Q: The target is a DUF695 domain-containing protein from Gammaproteobacteria.

Target sequence: MTQYFQVHQDKFKQLASVACSLKATLNTKFHRYWIDTAEQYPAEVAPLLKQLDQLLEDIDKEDMALLQEGTAECSLIVAEWSVFFAGEGSYMIYSYQPAAIAEFNADIHLEKNRNTTERIHFTKALADGWYIEYLNEP

Starting nanobody: EVQLVESGGGLVQAGGSLRLSCVASGITSSRLDMAWYRQPPGNERDWVATIFLAIMFLADSVKGRFTVSRDNAKNTLYLQMNSLEPEDTATYYCWDDHHQIWGQGTLVTVSS

Backbone model:
């Protein structure tokens, strides 16, 4: 995830700009966006949607969440993977401007060191307001 | 075609609790993006709660009193409402943003 972000860092920066512009135009507190859904939106956002679809496709994604979290007017979630059943499971995501920071500690949070029998939550800073975020809910 | 059916509304005294359910039917895809909205009498619909990746997102007016959960196997969204106040009186709607559909709503009345 870190190397992939570094290779596509300009795409993630553009993604944040375009997606947050869309969120502001829609004036929404929470919205899940899916590619190829332009007909579901006002015509005025069509240029933003075209850019957003291309940026998401460029990073091999089909959707993202736009939300307002904490003091940030715009926060974003792009899922890498998620496996949940009955409130138990884990996810790994790219998170833009998350409200809650759970400091990364390599001694317990690196994959080889994780104890997945316990709840684990961390945010690892990347760049430009983006983080890797992991949650394990035993 | 996807349909949303809410249930669990009713009359409750202030300080009481209710649990709402929203069942999605007609599903041929896992692309569901369900949320709770409410419409107080004579007012616009307001967003209440969404769950995404096991993270609860709640409107400020209900934080600490309401919780939201989802059972993906049953395509069901729940809203647990505690410490209810008369201002929580509204018709509560389930919304699926991906399919752009509303449920028919369930009325919650909180008496003082």
């Amino acid at each position: 995830m870190t190397q992939y972000f570094q290779v596509h860092q300009d795409k993630f920066k553009q993604l944040a700009s375009v997606a947050c512009s869309l969120k502001a135009t829609l004036n929404t507190k929470f919205h899940r966006y899916w590619i190829d859904t332009a007909e579901q939106y006002p015509a005025e956002v069509a240029p933003l949607l075209k850019q957003l679809d291309q940026l998401l496709e460029d990073i091999d994604k089909e959707d993202m969440a736009l939300l307002q979290e904490g003091t940030a007017e715009c926060s974003l979630i792009v899922a890498e993977w998620s496996v949940f059943f009955a409130g138990e499971g884990s996810y790994m995501i790219y998170s833009y401007q998350p409200a809650a920071i759970a400091e990364f500690n390599a001694d317990i949070h690196l994959e080889k060191n994780r104890n997945t029998t316990e709840r684990i939550h961390f945010t690892k800073a990347l760049a430009d307001g983006w983080y890797i975020e992991y949650l394990n809910e035993p | 075609e996807v349909q949303l059916v809410e249930s669990g509304g009713g009359l409750v005294q202030a300080g009481g609790s209710l649990r709402l359910s929203c069942v999605a039917s007609g599903i041929t895809s896992s692309r569901l993006d369900m949320a709770w909205y409410r419409q107080p009498p004579g007012n616009e619909r307001d967003w209440v709660a969404t769950i995404f990746l096991a993270i609860m997102f709640l409107a400020d007016s209900v934080k600490g009193r309401f919780t939201v959960s989802r059972d993906n196997a049953k395509n069901t969204l729940y809203l647990q409402m505690n410490s209810l106040e008369p201002e929580d009186t509204a018709t509560y709607y389930c919304w699926d943003d991906h399919h752009q559909i509303w449920g028919q709503g369930t009325l919650v009345t909180v008496s003082s």

A: Both the structures and the effects on binding are computed, and none has been checked by experiment.

Q: What does F52E do, numbering sequentially along each chain?

A: The binder's Phe52, in CDR2, rests against target Phe30, Arg32, Ala65 and Ile77. The swap is expected to hurt. No reliable pose emerges, probably because a charged carboxylate suits this largely nonpolar patch poorly.

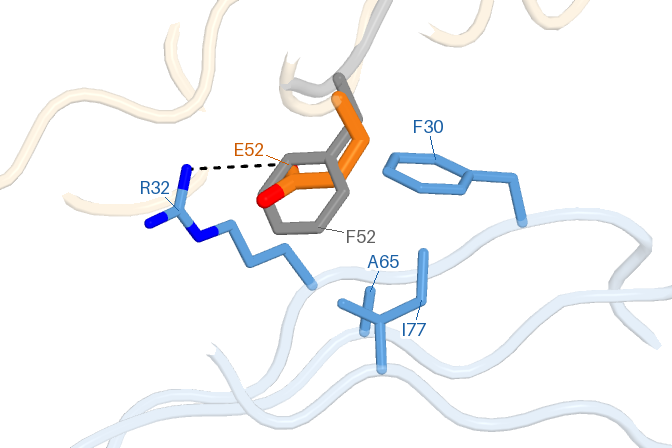
F52E beside target Phe30, Arg32, Ala65 and Ile77, with the old side chain gray, the new one orange and target residues blue. Here and below, any dashes link polar atoms that lie close in one sampled model; only those that persist from model to model count as bonds in the text.

Q: What about R31K in CDR1?

A: Arg31 touches target Trp34 and forms a salt bridge with Glu62. Predicted affinity holds about level. Lysine keeps no lasting contact, so those interactions seem dispensable.

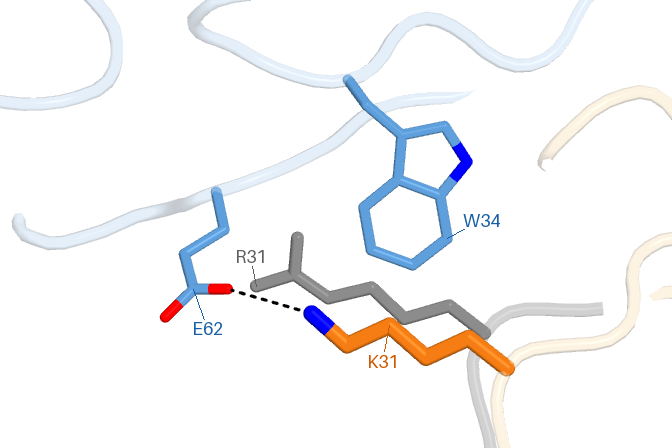
R31K with target Trp34 and Glu62.

Q: And D33R, in the same loop?

A: Asp33 lies against target Arg32. Predicted affinity decreases, and the binder's placement becomes uncertain. Repulsion between the arginines is a plausible cause.

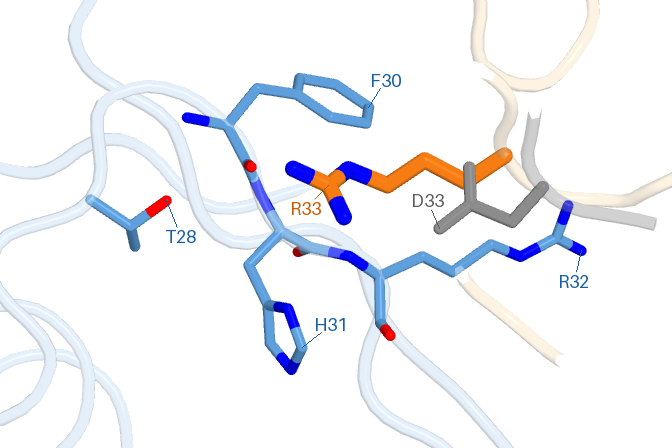
D33R overlaid on the parent's pose, near target Phe30, His31 and Arg32.

Q: How does T50V fare?

A: Thr50, in CDR2, contacts target Phe30. Valine is expected to hurt, and it yields no dependable pose. The side chains are similar in size, which suggests that the hydroxyl matters.

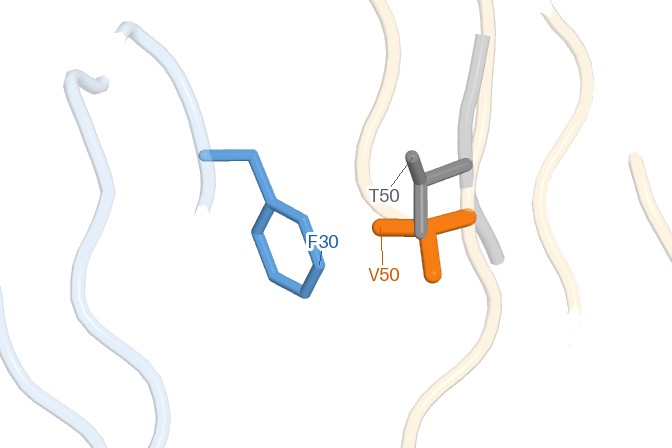
T50V next to target Phe30.

Q: What happens with F57W?

A: Phe57, also in CDR2, meets target Phe30 and Leu67. Predicted affinity barely moves. Tryptophan keeps Leu67 and trades Phe30 for Ile77. Contacts appear elsewhere, including a salt bridge from binder Asp46 to target Lys29, but bring no net benefit.

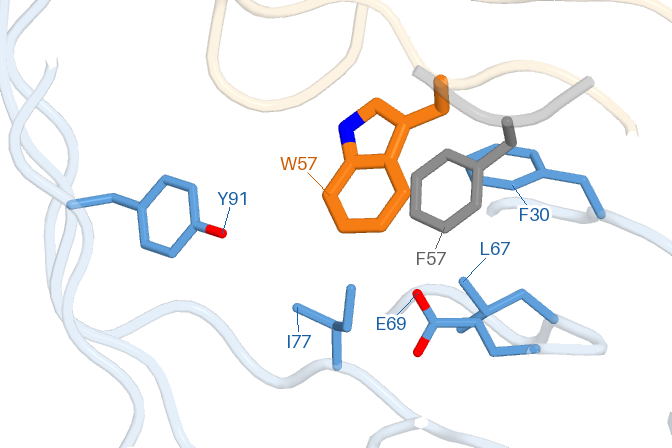
F57W among target Phe30, Leu67 and Ile77.

Q: And I55K?

A: Ile55, in CDR2, leans on target Tyr91. This swap is expected to help, and the variant becomes the parent. In a shifted pose, lysine touches target Ile77 and forms salt bridges with Glu69 and Glu133. That charge pairing probably outweighs the loss of binder Arg31's contacts and of binder Trp47's contact with target Phe30.

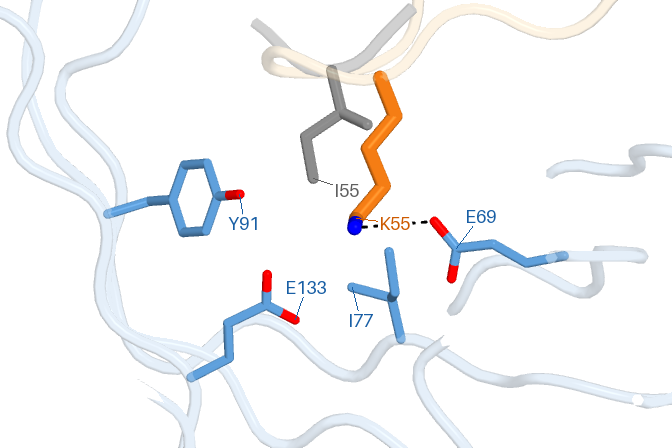
I55K with target Glu69, Ile77, Tyr91 and Glu133.

Q: What does H98R do in CDR3?

A: His98 sits against target Trp34. Predicted affinity is essentially unchanged. Arginine finds no stable partner, so the histidine's contact appears to add little.

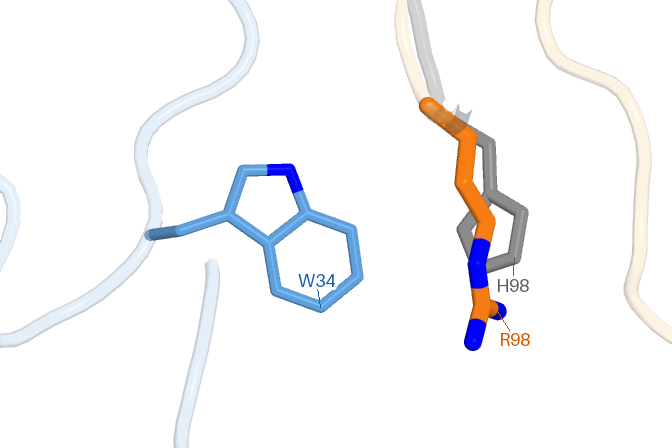
H98R near target Trp34.

Q: What about T50S/L53S/H98R together?

A: In the parent, Thr50 touches target Phe30, Leu53 touches Tyr91, and His98 touches Trp34. Predicted affinity increases, and all three swaps carry forward. The pose shifts, with Ser50 and Arg98 keeping those partners and Ser53 meeting target Ala79. Binder Asp33, Asp46 and Trp47 gain contacts with target Arg32, Lys29 and Phe30, respectively. Binder Phe52 leaves target Phe30, while Lys55 loses Ile77 and its bridge to Glu69. The smaller serines may let CDR2 settle differently, but no single swap can be credited.

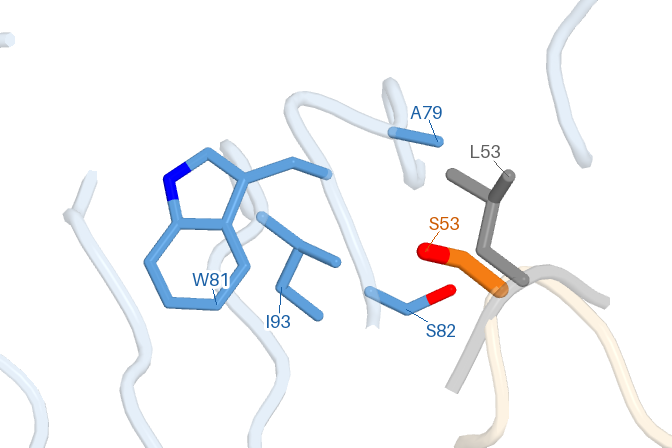
L53S near target Ala79, Trp81 and Ser82, with the old binder overlaid on the new pose.

Q: How does F57L turn out?

A: Phe57 now lies against target Phe30, Leu67 and Ile77. Leucine is expected to help and joins the parent. It keeps Phe30 and Ile77, while binder Asp60 gains a hydrogen bond to the backbone of target Gly70 and binder Lys63 a salt bridge to Glu69. Binder Asp33 loses a backbone hydrogen bond. A smaller nonpolar side chain may let the framework draw closer.

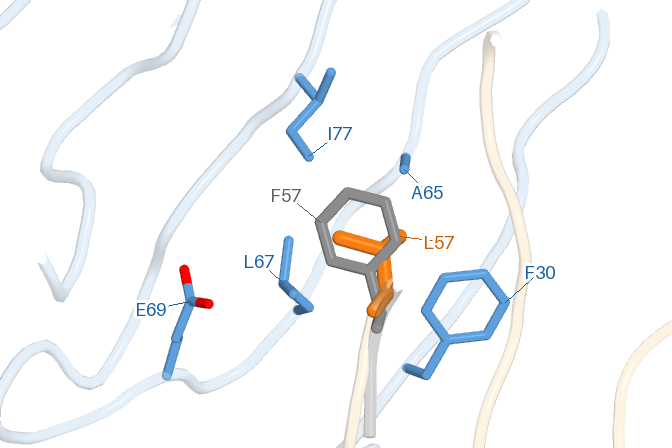
F57L beside target Phe30, Leu67 and Ile77.

Q: And F52L?

A: Phe52 nestles among target Arg32, Asp63, Met64, Ala65, Ile77 and Ala79. Here predicted affinity decreases. Leucine reaches only Arg32 and Ile77, and probably leaves underfilled the space that the flat ring occupies.

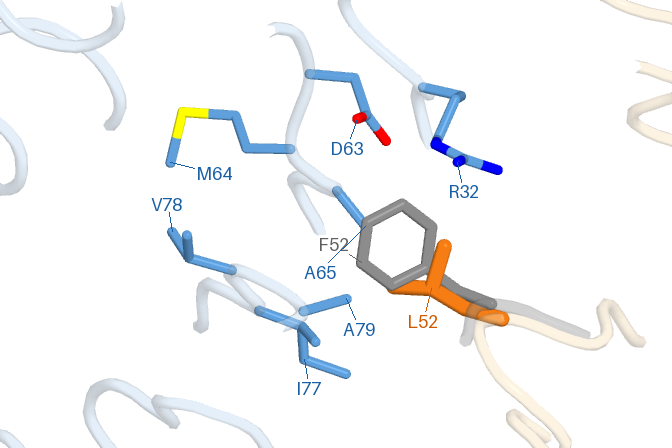
F52L among target Arg32, Asp63, Met64, Ala65, Ile77 and Ala79.

Q: What does D97E change?

A: Asp97, in CDR3, touches target Arg32. The swap is expected to be neutral. Glutamate keeps both the charge and the contact, so the extra length seems unimportant.

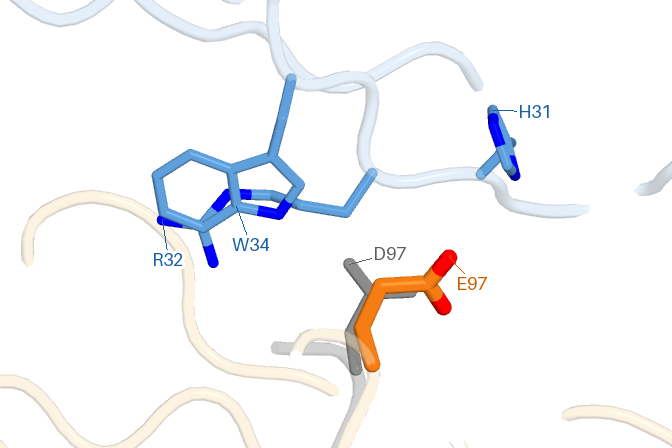
D97E near target Arg32 and Trp34.

Q: What about D33Q?

A: Asp33 forms a salt bridge with target Arg32 and also contacts Trp34. Predicted affinity stays about the same. Glutamine keeps both neighbors and hydrogen-bonds to Arg32. Taken with D33R, this suggests that the position needs a compatible polar partner for the arginine, though not necessarily a negative one.

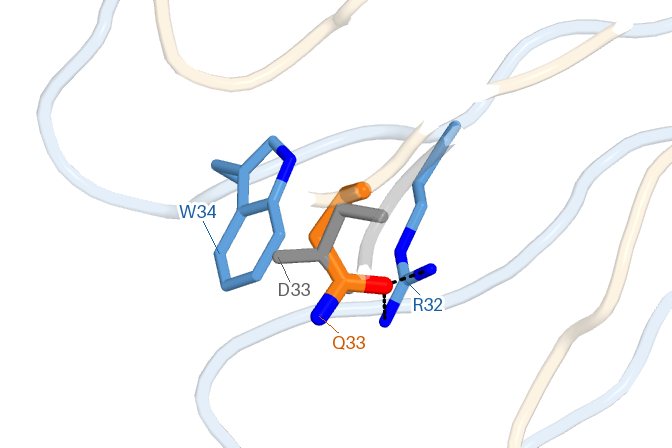
D33Q with target Arg32 and Trp34.

Q: And M56P, in CDR2?

A: Met56 has no consistent contact with the target. Predicted affinity increases, making this variant the parent. Proline makes no lasting contact either, but binder Ser53 gains a hydrogen bond to target Ser82 and binder Ala54 meets Gly89, while Lys55 loses a regained contact with target Ile77. Proline restricts the backbone, so it may hold the loop in a favorable shape.

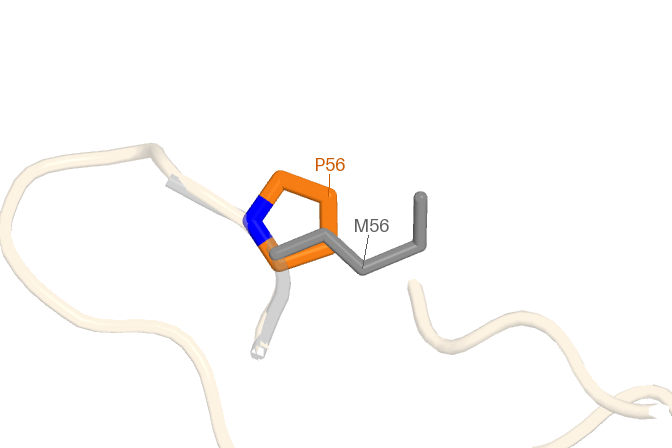
M56P, with no target residue close enough to draw.

Q: How does R31G fare?

A: Arg31 only grazes target Trp34 in this parent. Removing its side chain leaves predicted affinity about where it is. Glycine has no persistent contact, which, as with lysine, points to a peripheral position.

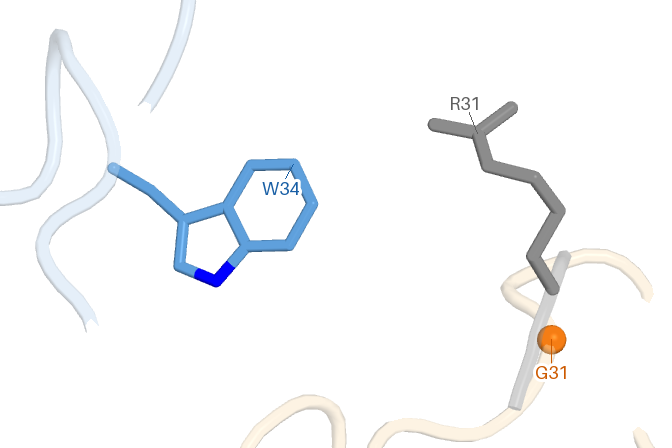
R31G near target Trp34.

Q: What happens with S53L/R98D/Q100M?

A: Ser53 hydrogen-bonds to target Ser82, Arg98 rests on Trp34, and Gln100 in CDR3 brushes Gln40. Predicted affinity decreases sharply. Leu53 touches target Ala79 and Ser82 without the hydrogen bond, Asp98 hardly reaches Trp34, and Met100 lies against Gln40. Binder Phe52 loses target Val78 and Ala79, and binder Ala54 loses Gly89. A disturbed CDR2 could explain the drop, but the swaps cannot be judged separately.

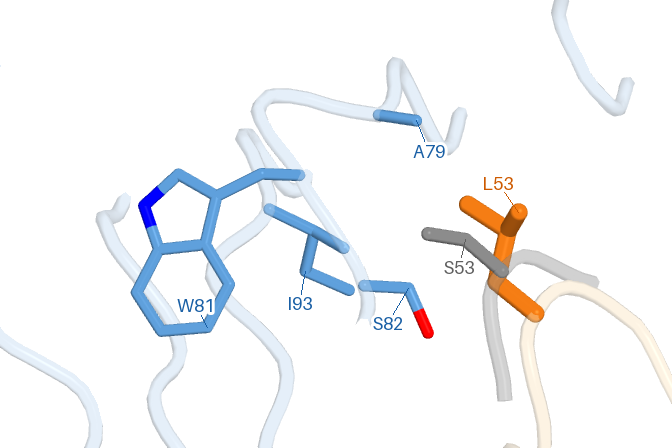
S53L beside target Ala79, Trp81 and Ser82.

Q: What about F52W?

A: Phe52 contacts target Arg32, Met64, Ala65, Ile77, Val78 and Ala79. Tryptophan is expected to hurt considerably. It keeps all of these and adds Asp63, yet binder Ser53 loses its hydrogen bond to target Ser82 and binder Ala54 loses Gly89. The larger ring probably pushes the neighboring loop out of place.

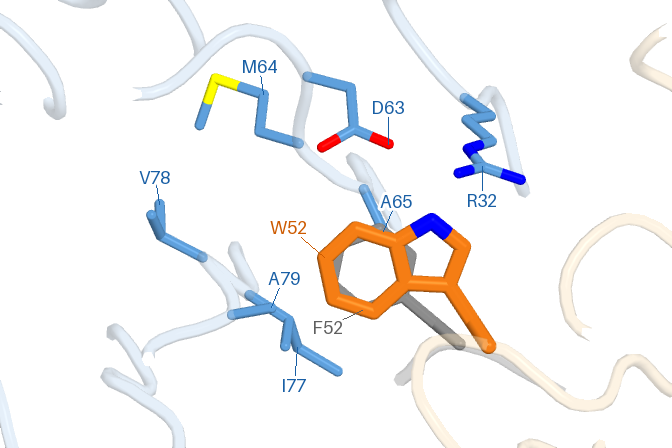
F52W among target Arg32, Asp63, Met64, Ala65, Ile77, Val78 and Ala79.

Q: And S50G?

A: Ser50 sits against target Phe30. There is a large decrease in predicted affinity. Glycine gives up that contact, and binder Ser53 and Ala54 again lose their hold on target Ser82 and Gly89. Like valine, glycine lacks a hydroxyl, and its flexibility may also loosen CDR2.

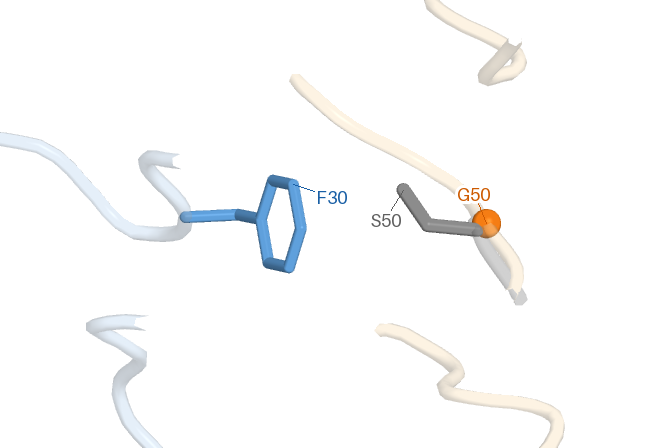
S50G next to target Phe30.

Q: What does R98G do?

A: Arg98 lies against target Trp34. The swap is expected to make little difference. Glycine drops the contact, while binder Leu57 picks up target Phe30. As with H98R, the side chain here seems to count for little.

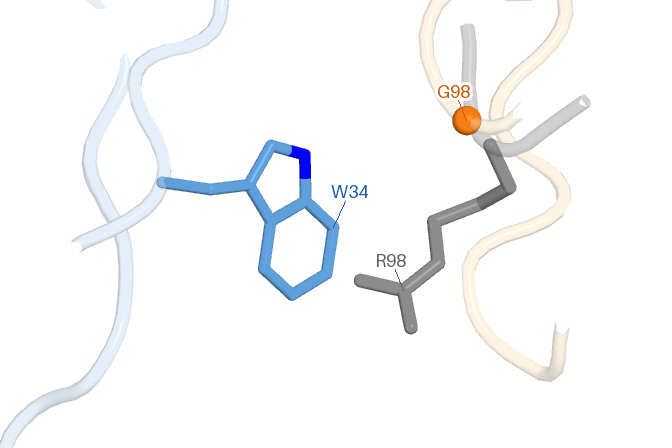
R98G near target Trp34.

Q: Which design comes out best overall?

A: The one carrying T50S/L53S/I55K/M56P/F57L/H98R. Its predicted affinity is far higher than that of the starting design, and its interface is modeled with confidence.

Final sequence: EVQLVESGGGLVQAGGSLRLSCVASGITSSRLDMAWYRQPPGNERDWVASIFSAKPLLADSVKGRFTVSRDNAKNTLYLQMNSLEPEDTATYYCWDDRHQIWGQGTLVTVSS

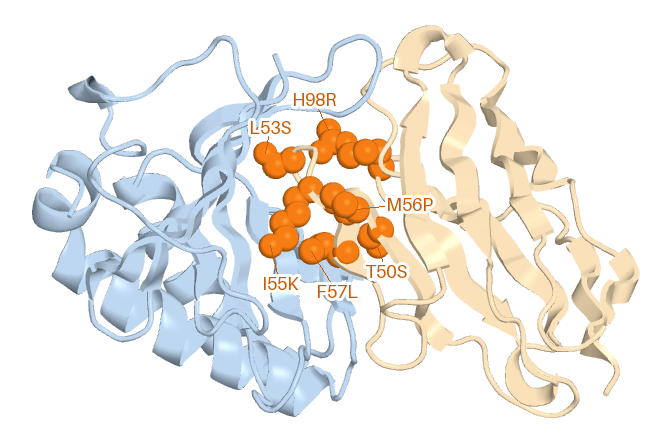
The final complex, with the target pale blue, the binder pale orange and the side chains that differ from the start as orange spheres.

Q: What does this target want from a binder?

A: The predictions favor a closely fitted CDR2 on the target's strands. They prefer phenylalanine at binder position 52, against target Arg32, Ala65, Ile77 and their neighbors, and a small hydroxyl-bearing residue at 50, against Phe30. Lysine at 55 pairs with target Glu133, proline at 56 probably shapes the loop, and leucine at 57 suits target Leu67 and Ile77. Serine at 53 hydrogen-bonds to target Ser82, though its benefit is never isolated.

Outside CDR2, aspartate or glutamine at binder position 33 suits target Arg32. The framework adds modeled salt bridges from Asp46 to target Lys29 and from Lys63 to target Glu69. Binder positions 31, 97 and 98 tolerate the single swaps tried.

The predictions argue against glutamate, leucine or tryptophan at 52, valine or glycine at 50, and arginine at 33. They also caution against extra contacts that come at the cost of CDR2's fit against target Ser82 and Gly89.